# Designing a minibinder against a bacterial PTS protein

How does a small helical protein grip a surface where charged groups lie beside hydrophobic ones? Covering nonpolar atoms is generally rewarding, but taking water away from a charge is costly unless a partner replaces it. This is the problem posed by a site of strands and loops on the bacterial PTS system beta-glucoside-specific EIIBCA component.

Target sequence, possibly a single domain: MNHSELAKQLLPAIGGEANIAGLTHCATRLRFTLKDESLADEATVKAIKGVLGVARSGGQFQVIIGPEVPKAYVRR

Starting binder: SVRALKREYKAKLEILFDQGNKKAIVQASDDIKVLKETESEERAERLLTALIIDLMAMLAGDDGGMPDNINISDDERRAMYDRIVADLDAQ

This is the structural model for those sequences.
């Protein structure tokens, strides 16, 4: 999986860097705290190659990628 | 198989539930919605595998990245857990 390409597609789909209030990760997913949740296009994010699913939980917009998520987080 | 992965997911979630974990239960409640929306068996298997990995990390002491301000009662936690199990069994 090309993690740089994932970040390029992901960033516009969630409203751009300016919309990100926080970012962390766990074993398999990226966890975004967004300033404006309505700017996140869930359908577009789900369509990105490498994305297994999208969850909204705990006030976070979560992008489930699988075990390679630490590499994606670092390159972000 | 999806059925086998669901059994493993349930087993891991039960351990976390029995330990009193609130973050795991809230996360699982929303993750089950994502699983229900997954159209292909192959994608569902990959998703379940990722979800199981997250549960295993939480069993090992990783907080999973959920906010500390999750505020549900023990009754709410049990109700959420029961619903998650029912949803998994119905699929």

Every structure and binding outcome here is computed, not measured. Each design is compared with the baseline, the best design so far, and its mutations carry forward only if it ranks better. Target residues are labelled as such, and all others belong to the binder.

## The helices and the adjoining loop

Design 1. What happens with alanine in place of Val26 and isoleucine in place of Val34? On helix 2, Val26 grazes target Ser57, while Val34 rests on target Gly53 and Ala55.

Result: The design ranks worse. Ala26 still grazes the serine, and Ile34 meets target Val54 and Ala55. The larger side chain may fit this strand less comfortably, though neither mutation is tested alone.

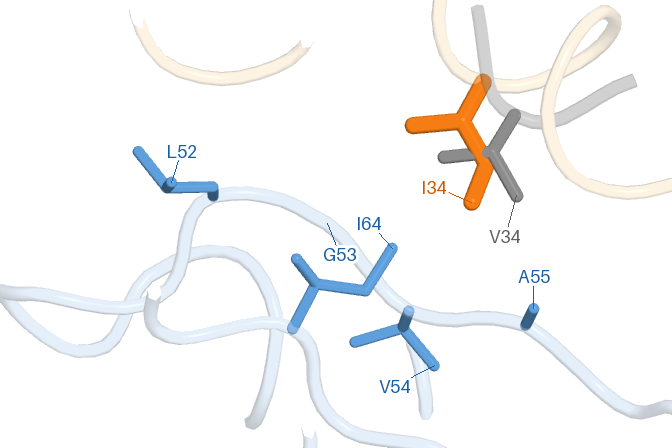
Isoleucine in place of Val34 near target Gly53, Val54 and Ala55, with the old side chain gray, the new orange and the target blue. The close-ups each come from a single predicted structure, whose polar contacts are dashed; only those that persist from model to model count as bonds in the text.

Design 2. How does serine fare in place of both Leu47 and Asp54 on helix 3? Leu47 covers target Ile64. Asp54 hydrogen-bonds to target Thr28, backbone included, and forms a salt bridge with target Arg29.

Result: The calculation strongly disfavors the pair, and the binder cannot be placed reliably. Serine probably supplies neither the hydrophobic bulk nor the charge these positions need.

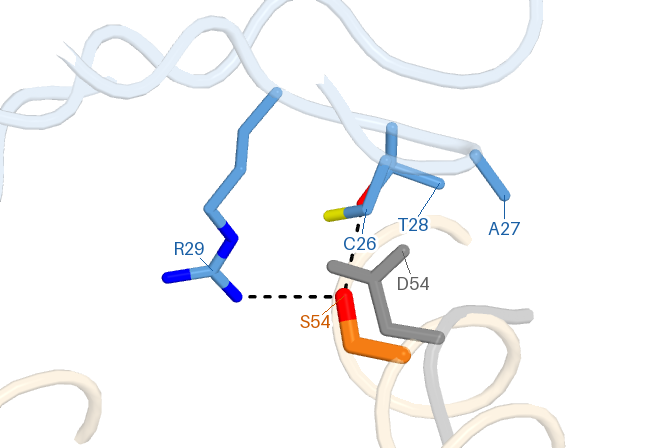
Serine in place of Asp54, beside target Thr28 and Arg29.

Design 3. What about leucine in place of Gln27, phenylalanine in place of Gly64 and aspartate in place of Met66? Gln27, on helix 2, touches target Arg29 and hydrogen-bonds to target Arg31 and Gln62. In the loop, Met66 and the Gly64 backbone engage target Arg31.

Result: These mutations are predicted to diminish binding. Phe64 reaches target Cys26, but Leu27 and Asp66 make only glancing contact. The lost hydrogen bonds may outweigh the added packing.

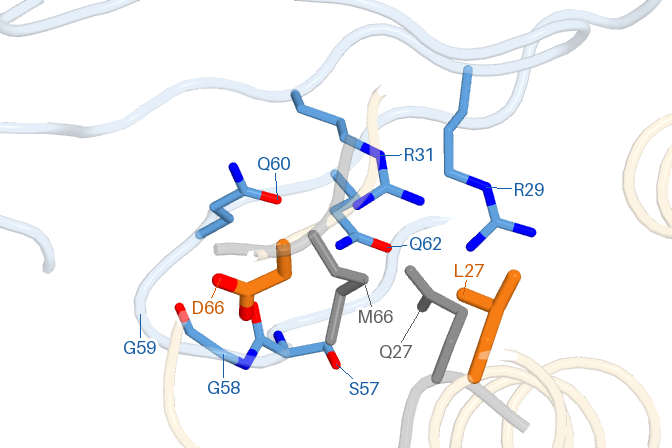
Aspartate in place of Met66 and leucine in place of Gln27, near target Arg29, Arg31 and Gln62.

Design 4. What follows from alanine in place of Arg46 and glutamate in place of Met66? Arg46, on helix 3, lies against target Leu52, and Met66 against target Arg31.

Result: The combination is computed to be unfavorable. Ala46 keeps its contact and Glu66 forms a salt bridge with target Arg31, but Gly65 loses its backbone bond to target Gln60. The new charge pair may not repay the cost of shedding water.

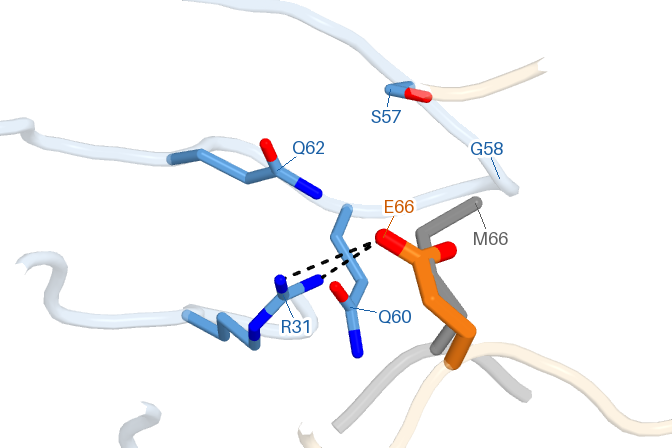
Glutamate in place of Met66, near target Arg31 and Gln60.

Design 5. How does the loop respond to tryptophan in place of Gly65 and tyrosine in place of Met66? The Gly65 backbone bonds to target Gln60, while Met66 leans on target Arg31.

Result: This design ranks better and becomes the baseline. Trp65 retains the backbone bond and covers target His25, Cys26 and Arg31. Tyr66 lies against target Ser57 and Gly58, hydrogen-bonding to the serine and the glycine's backbone. Together, the rings seem to offer enough surface and polar pairing to offset contacts lost at Gly64 and Pro67.

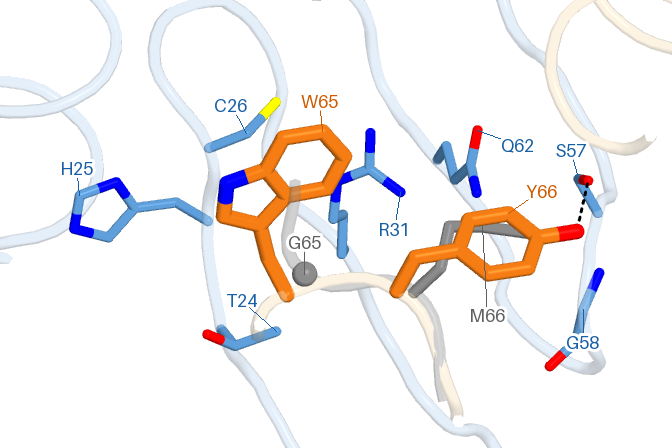
Tryptophan in place of Gly65 and tyrosine in place of Met66, with target His25, Cys26, Arg31, Ser57 and Gly58.

## Around the target's strands and arginines

Design 6. What comes of tyrosine in place of Val34, asparagine in place of Ile53 and glutamate in place of Tyr66? Val34 touches target Gly53 and Ala55, Ile53 on helix 3 touches target Thr28, and Tyr66 bonds to target Ser57 and Gly58.

Result: The design ranks far worse, with no dependable binding geometry. Crowding at position 34 and lost packing at the other two are plausible causes.

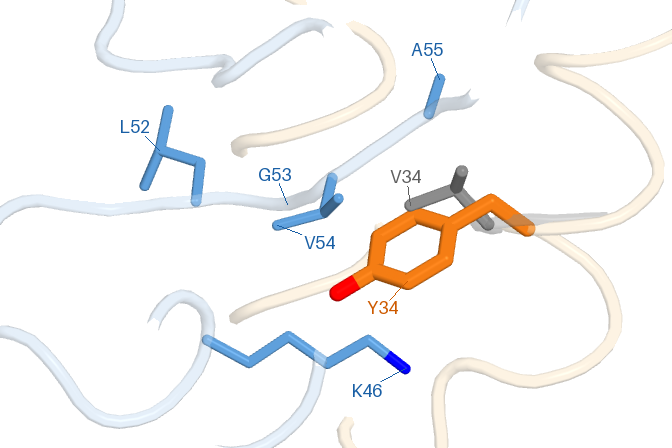
Tyrosine in place of Val34, near target Gly53 and Ala55.

Design 7. What is the effect of glutamine in place of Asp31 and methionine in place of Arg46? Asp31, on helix 2, forms a salt bridge with target Arg29, and Arg46 contacts target Leu52.

Result: The pair is predicted to be very harmful, leaving the binder's placement uncertain. Neutral glutamine cannot form a salt bridge, which may explain part of the loss.

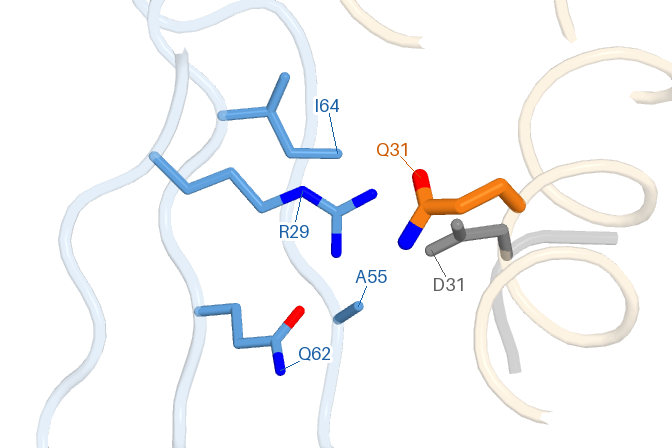
Glutamine in place of Asp31, beside target Arg29.

Design 8. How do glutamine in place of Asp30 and valine in place of Trp65 compare with the baseline? Asp30, on helix 2, hydrogen-bonds to target Ser57, and Trp65 spans target His25, Cys26 and Arg31.

Result: The calculation disfavors them. Val65 trades target His25 for target Thr24, and neither Gln30 nor Tyr66 bonds to target Ser57. The polar network around that serine appears to loosen.

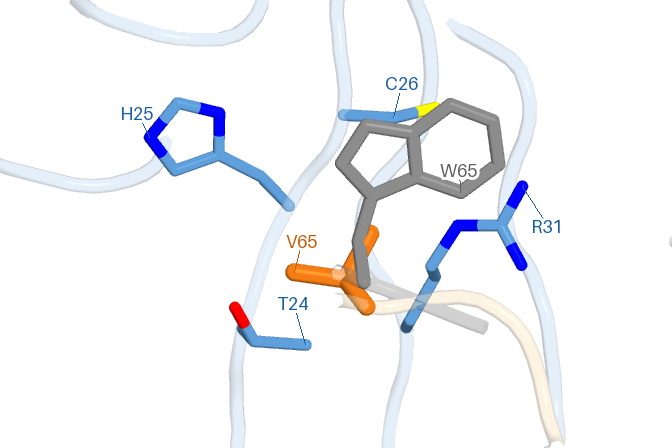
Valine in place of Trp65, with target Thr24, His25, Cys26 and Arg31.

Design 9. What does tyrosine do in place of both Asp30 and Glu37? These helix 2 acids bond to target Ser57 and pair with target Lys46, respectively.

Result: Predicted binding is greatly diminished. Tyr30 rests on target Arg56 and Ser57 without the hydrogen bond, and Tyr37 finds no lasting partner. Ring packing seems a poor substitute for these polar interactions.

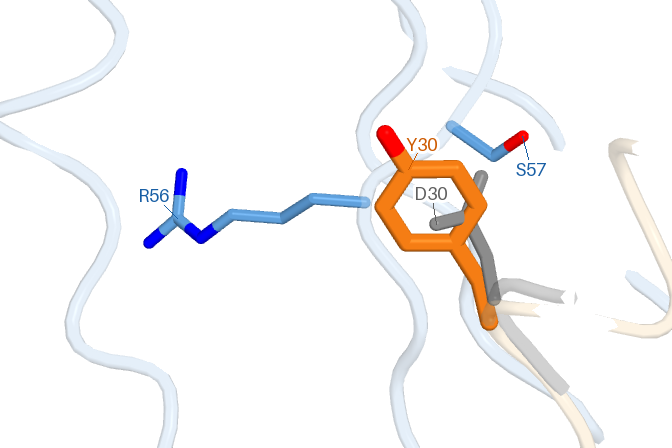
Tyrosine in place of Asp30, beside target Arg56 and Ser57.

Design 10. What about phenylalanine in place of Asp30, aspartate in place of Arg43 and tryptophan in place of Tyr66? Asp30 and Tyr66 bond to target Ser57. Arg43, on helix 3, bonds to the backbone of target Lys46, Val51 and Leu52.

Result: This set is computed to be highly unfavorable. Phe30 and Trp66 touch the serine without hydrogen-bonding, and Asp43 loses contact. Aspartate cannot donate hydrogen bonds to backbone carbonyls, which probably contributes.

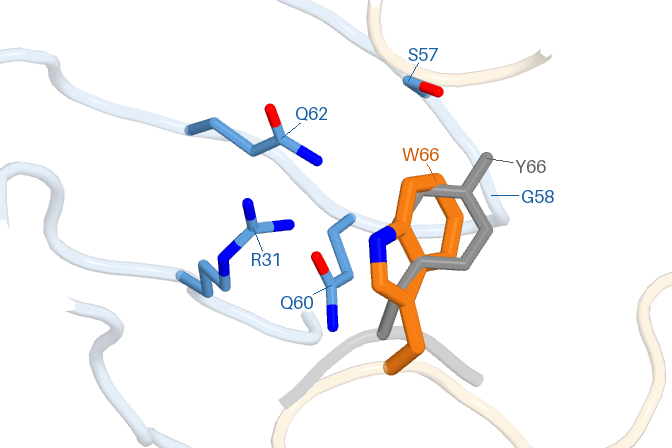
Tryptophan in place of Tyr66, near target Ser57 and Gly58.

Design 11. How does helix 3 take glutamate in place of Leu51 and threonine in place of Asp54? Leu51 brushes target Arg29, while Asp54 pairs with that arginine and contacts target Cys26 and Thr28.

Result: The design ranks much worse and yields no trustworthy arrangement. An acid at position 51 apparently cannot stand in for one at 54, although it may also do damage of its own.

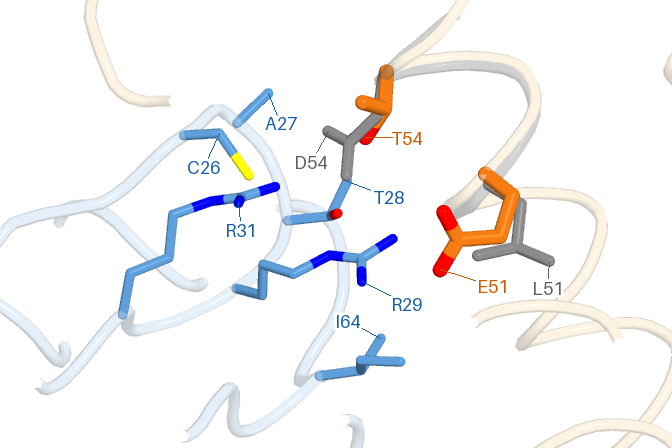
Threonine in place of Asp54 and glutamate in place of Leu51, overlaid on the baseline's pose near target Thr28 and Arg29.

Design 12. What happens with isoleucine in place of Val26, histidine in place of Gln27 and leucine in place of Ile53? Val26 skims target Ser57, Gln27 bonds to target Arg31 and Gln62, and Ile53 meets target Thr28.

Result: The trio is strongly disfavored by the calculation, and its position on the target is unresolved. Histidine may miss glutamine's bonding geometry, but there are no reliable contacts to confirm this.

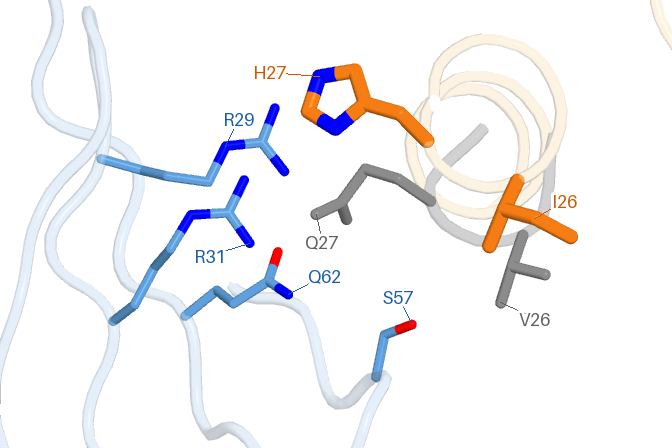
Histidine in place of Gln27 and isoleucine in place of Val26, near target Arg31, Ser57 and Gln62.

Design 13. How does lysine behave in place of both Arg43 and Pro67? Arg43 bonds to the backbone around target Leu52, and Pro67, in the loop, sits against target Gln60.

Result: The mutations are predicted to be harmful. Lys43 touches target Leu52 without the backbone bonds, and Lys67 makes no persistent contact. Positive charge alone may not replace arginine's broad, hydrogen-donating tip.

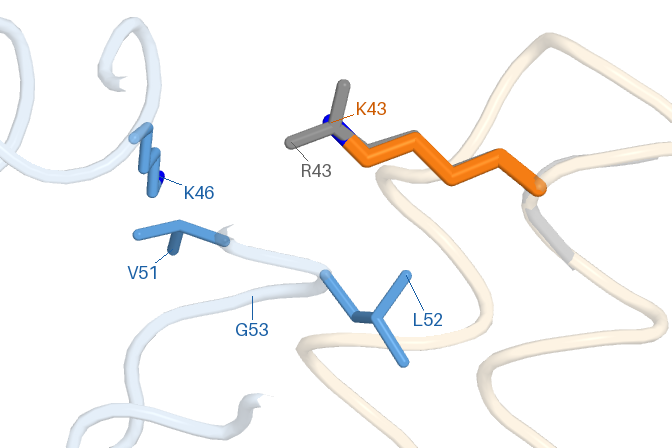
Lysine in place of Arg43, with target Lys46, Val51 and Leu52.

## The helical body and the edges of the site

Design 14. What follows from methionine in place of Ile32 and phenylalanine in place of Leu51? Ile32, on helix 2, has no regular target contact, and Leu51 only just reaches target Arg29.

Result: The calculation favors this design, making it the baseline. Phe51 packs against target Arg29 and Leu47 gains target Leu52, although Val34 and Arg43 lose some packing. Aromatic rings suit arginine's flat, positive group, a likely source of the gain. Met32 stays off the target but could act indirectly.

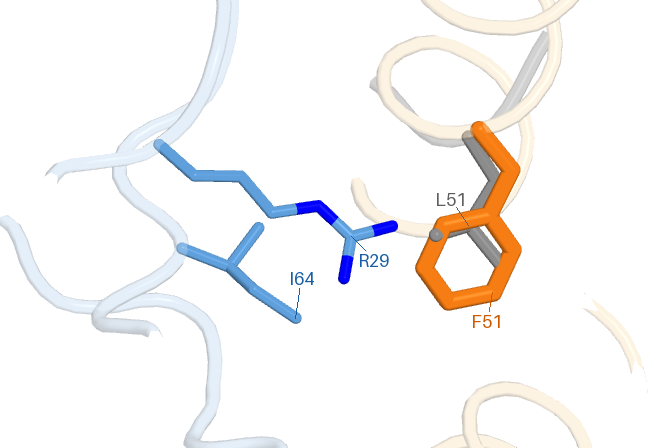
Phenylalanine in place of Leu51, beside target Arg29 and Ile64.

Design 15. What about tryptophan in place of Phe51, methionine in place of Tyr66 and asparagine in place of Pro67? Phe51 contacts target Arg29, Tyr66 target Ser57 and Gly58, and Pro67 target Gln60.

Result: The design ranks far worse. Trp51 meets target Ile64 instead of the arginine, and Met66 merely brushes target Gln60. Asn67 bonds to the backbone of target Gly58, seemingly too little compensation.

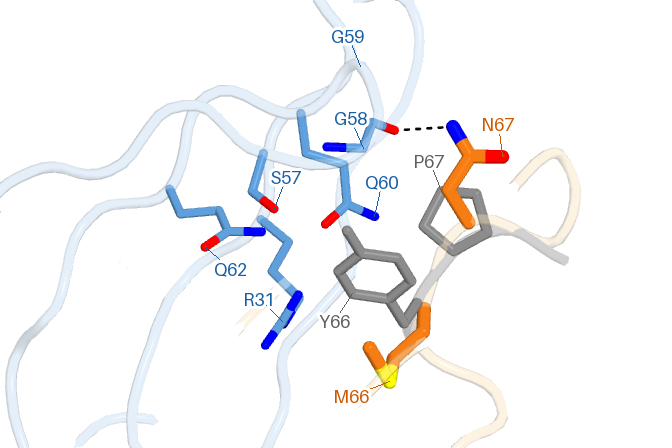
Methionine in place of Tyr66 and asparagine in place of Pro67, near target Ser57, Gly58 and Gln60.

Design 16. What comes of leucine in place of Lys6, arginine in place of Ser29 and lysine in place of Ala44? They lie on helices 1, 2 and 3, and none consistently touches the target.

Result: The set is predicted to boost binding and joins the baseline. The new residues also stay clear of the target, and Glu37 now lies near the like-charged target Glu42, so the contacts do not explain the gain.

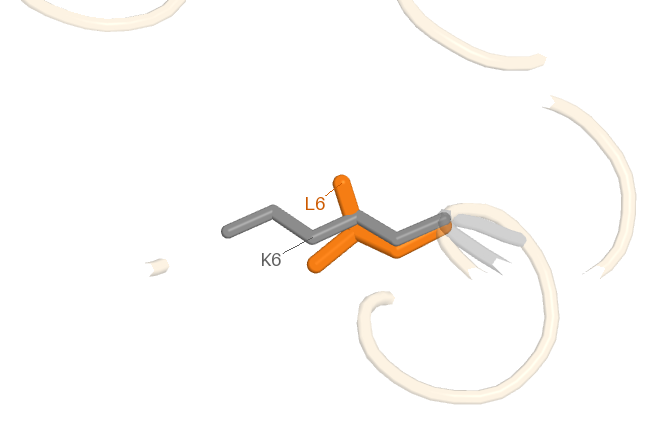
Leucine in place of Lys6, with no target residue close enough to show.

Design 17. What is the effect of restoring glycine in place of Trp65 and methionine in place of Tyr66? Between them, the rings cover target His25, Cys26, Arg31, Ser57 and Gly58.

Result: The reversal is computed to be very unfavorable. Gly65 keeps only the backbone bond to target Gln60, Met66 returns to target Arg31, and Asp54 loses a salt bridge with that arginine. This supports the joint value of the two rings.

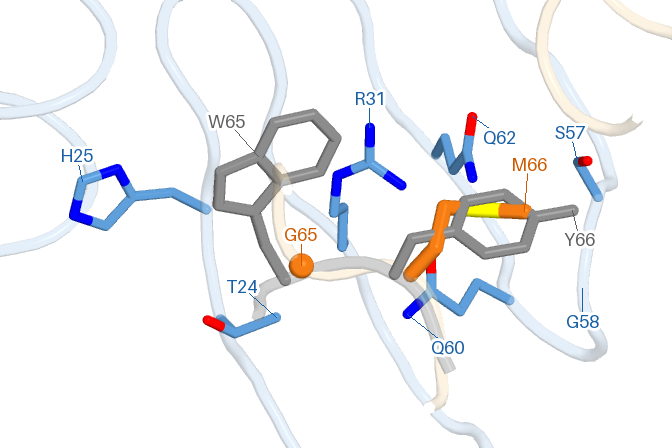
Glycine in place of Trp65 and methionine in place of Tyr66, with target His25, Arg31, Ser57 and Gly58.

Design 18. How do leucine in place of Arg43 and glycine in place of Tyr66 fare? Arg43 now bonds to the backbone of target Val51 and Leu52, and Tyr66 to target Ser57 and Gly58.

Result: This pair ranks worse. Leu43 rests on target Leu52, while Gly66 scarcely reaches target Arg31 and Gln60. Lost hydrogen bonds at both positions are a likely cause.

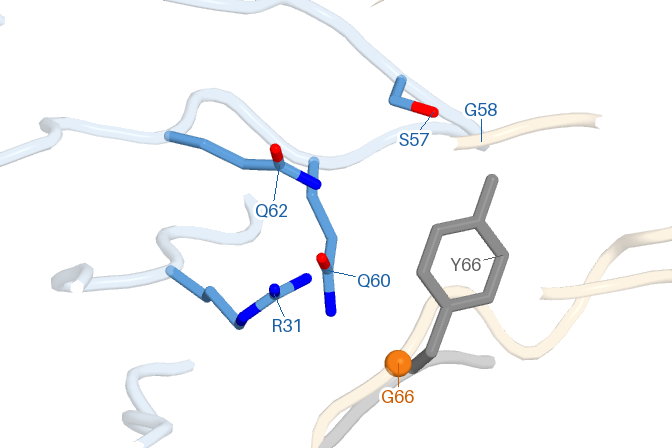
Glycine in place of Tyr66, near target Arg31, Ser57, Gly58 and Gln60.

Design 19. What happens with isoleucine in place of Asp31 and leucine in place of Arg46? Asp31 pairs with target Arg29, and Arg46 lies along target Leu52.

Result: Binding is predicted to diminish sharply, and no credible placement emerges. Since the binder still docks without Arg46 in design 4, losing Asp31 is the likelier cause.

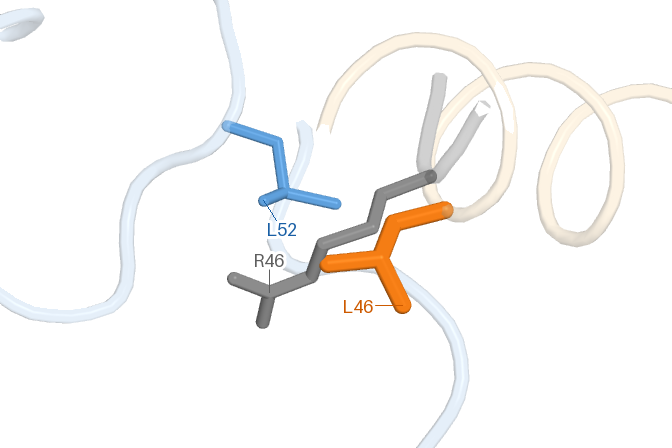
Leucine in place of Arg46, beside target Leu52.

## The whole interface

Design 16 is the best overall, combining its own mutations with those of designs 5 and 14. It ranks far better than the start, and its interface is predicted with confidence.

Final sequence: SVRALLREYKAKLEILFDQGNKKAIVQARDDMKVLKETESEERKERLLTAFIIDLMAMLAGDDGWYPDNINISDDERRAMYDRIVADLDAQ

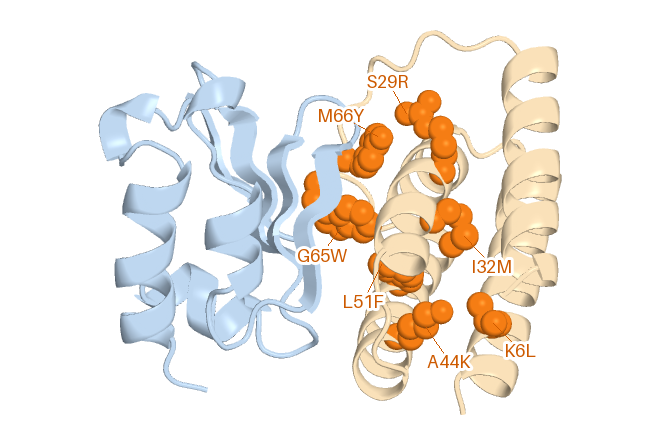
The final complex, with the target pale blue, the binder pale orange and side chains that differ from the start as orange spheres.

Because mutations come in groups, the preferences of single positions remain inferences. The predictions favor surrounding target Arg29 with acids at binder positions 31 and 54 and phenylalanine at 51. They also favor well-placed polar groups: Gln27 for target Arg31 and Gln62, Asp30 for target Ser57, Glu37 for target Lys46, and Arg43 for the backbone of target Val51 and Leu52.

For packing, the favored design uses Val34 on target Ala55, Leu47 on target Leu52 and Ile64, and Ala50 and Ile53 on target Thr28. Its loop pairs a broad tryptophan at 65 with a hydrogen-bonding tyrosine at 66, followed by Pro67 against target Gln60. The predictions argue against neutralizing the interface acids, enlarging Val34, shrinking the loop's rings, or trading hydrogen bonds for bulk alone.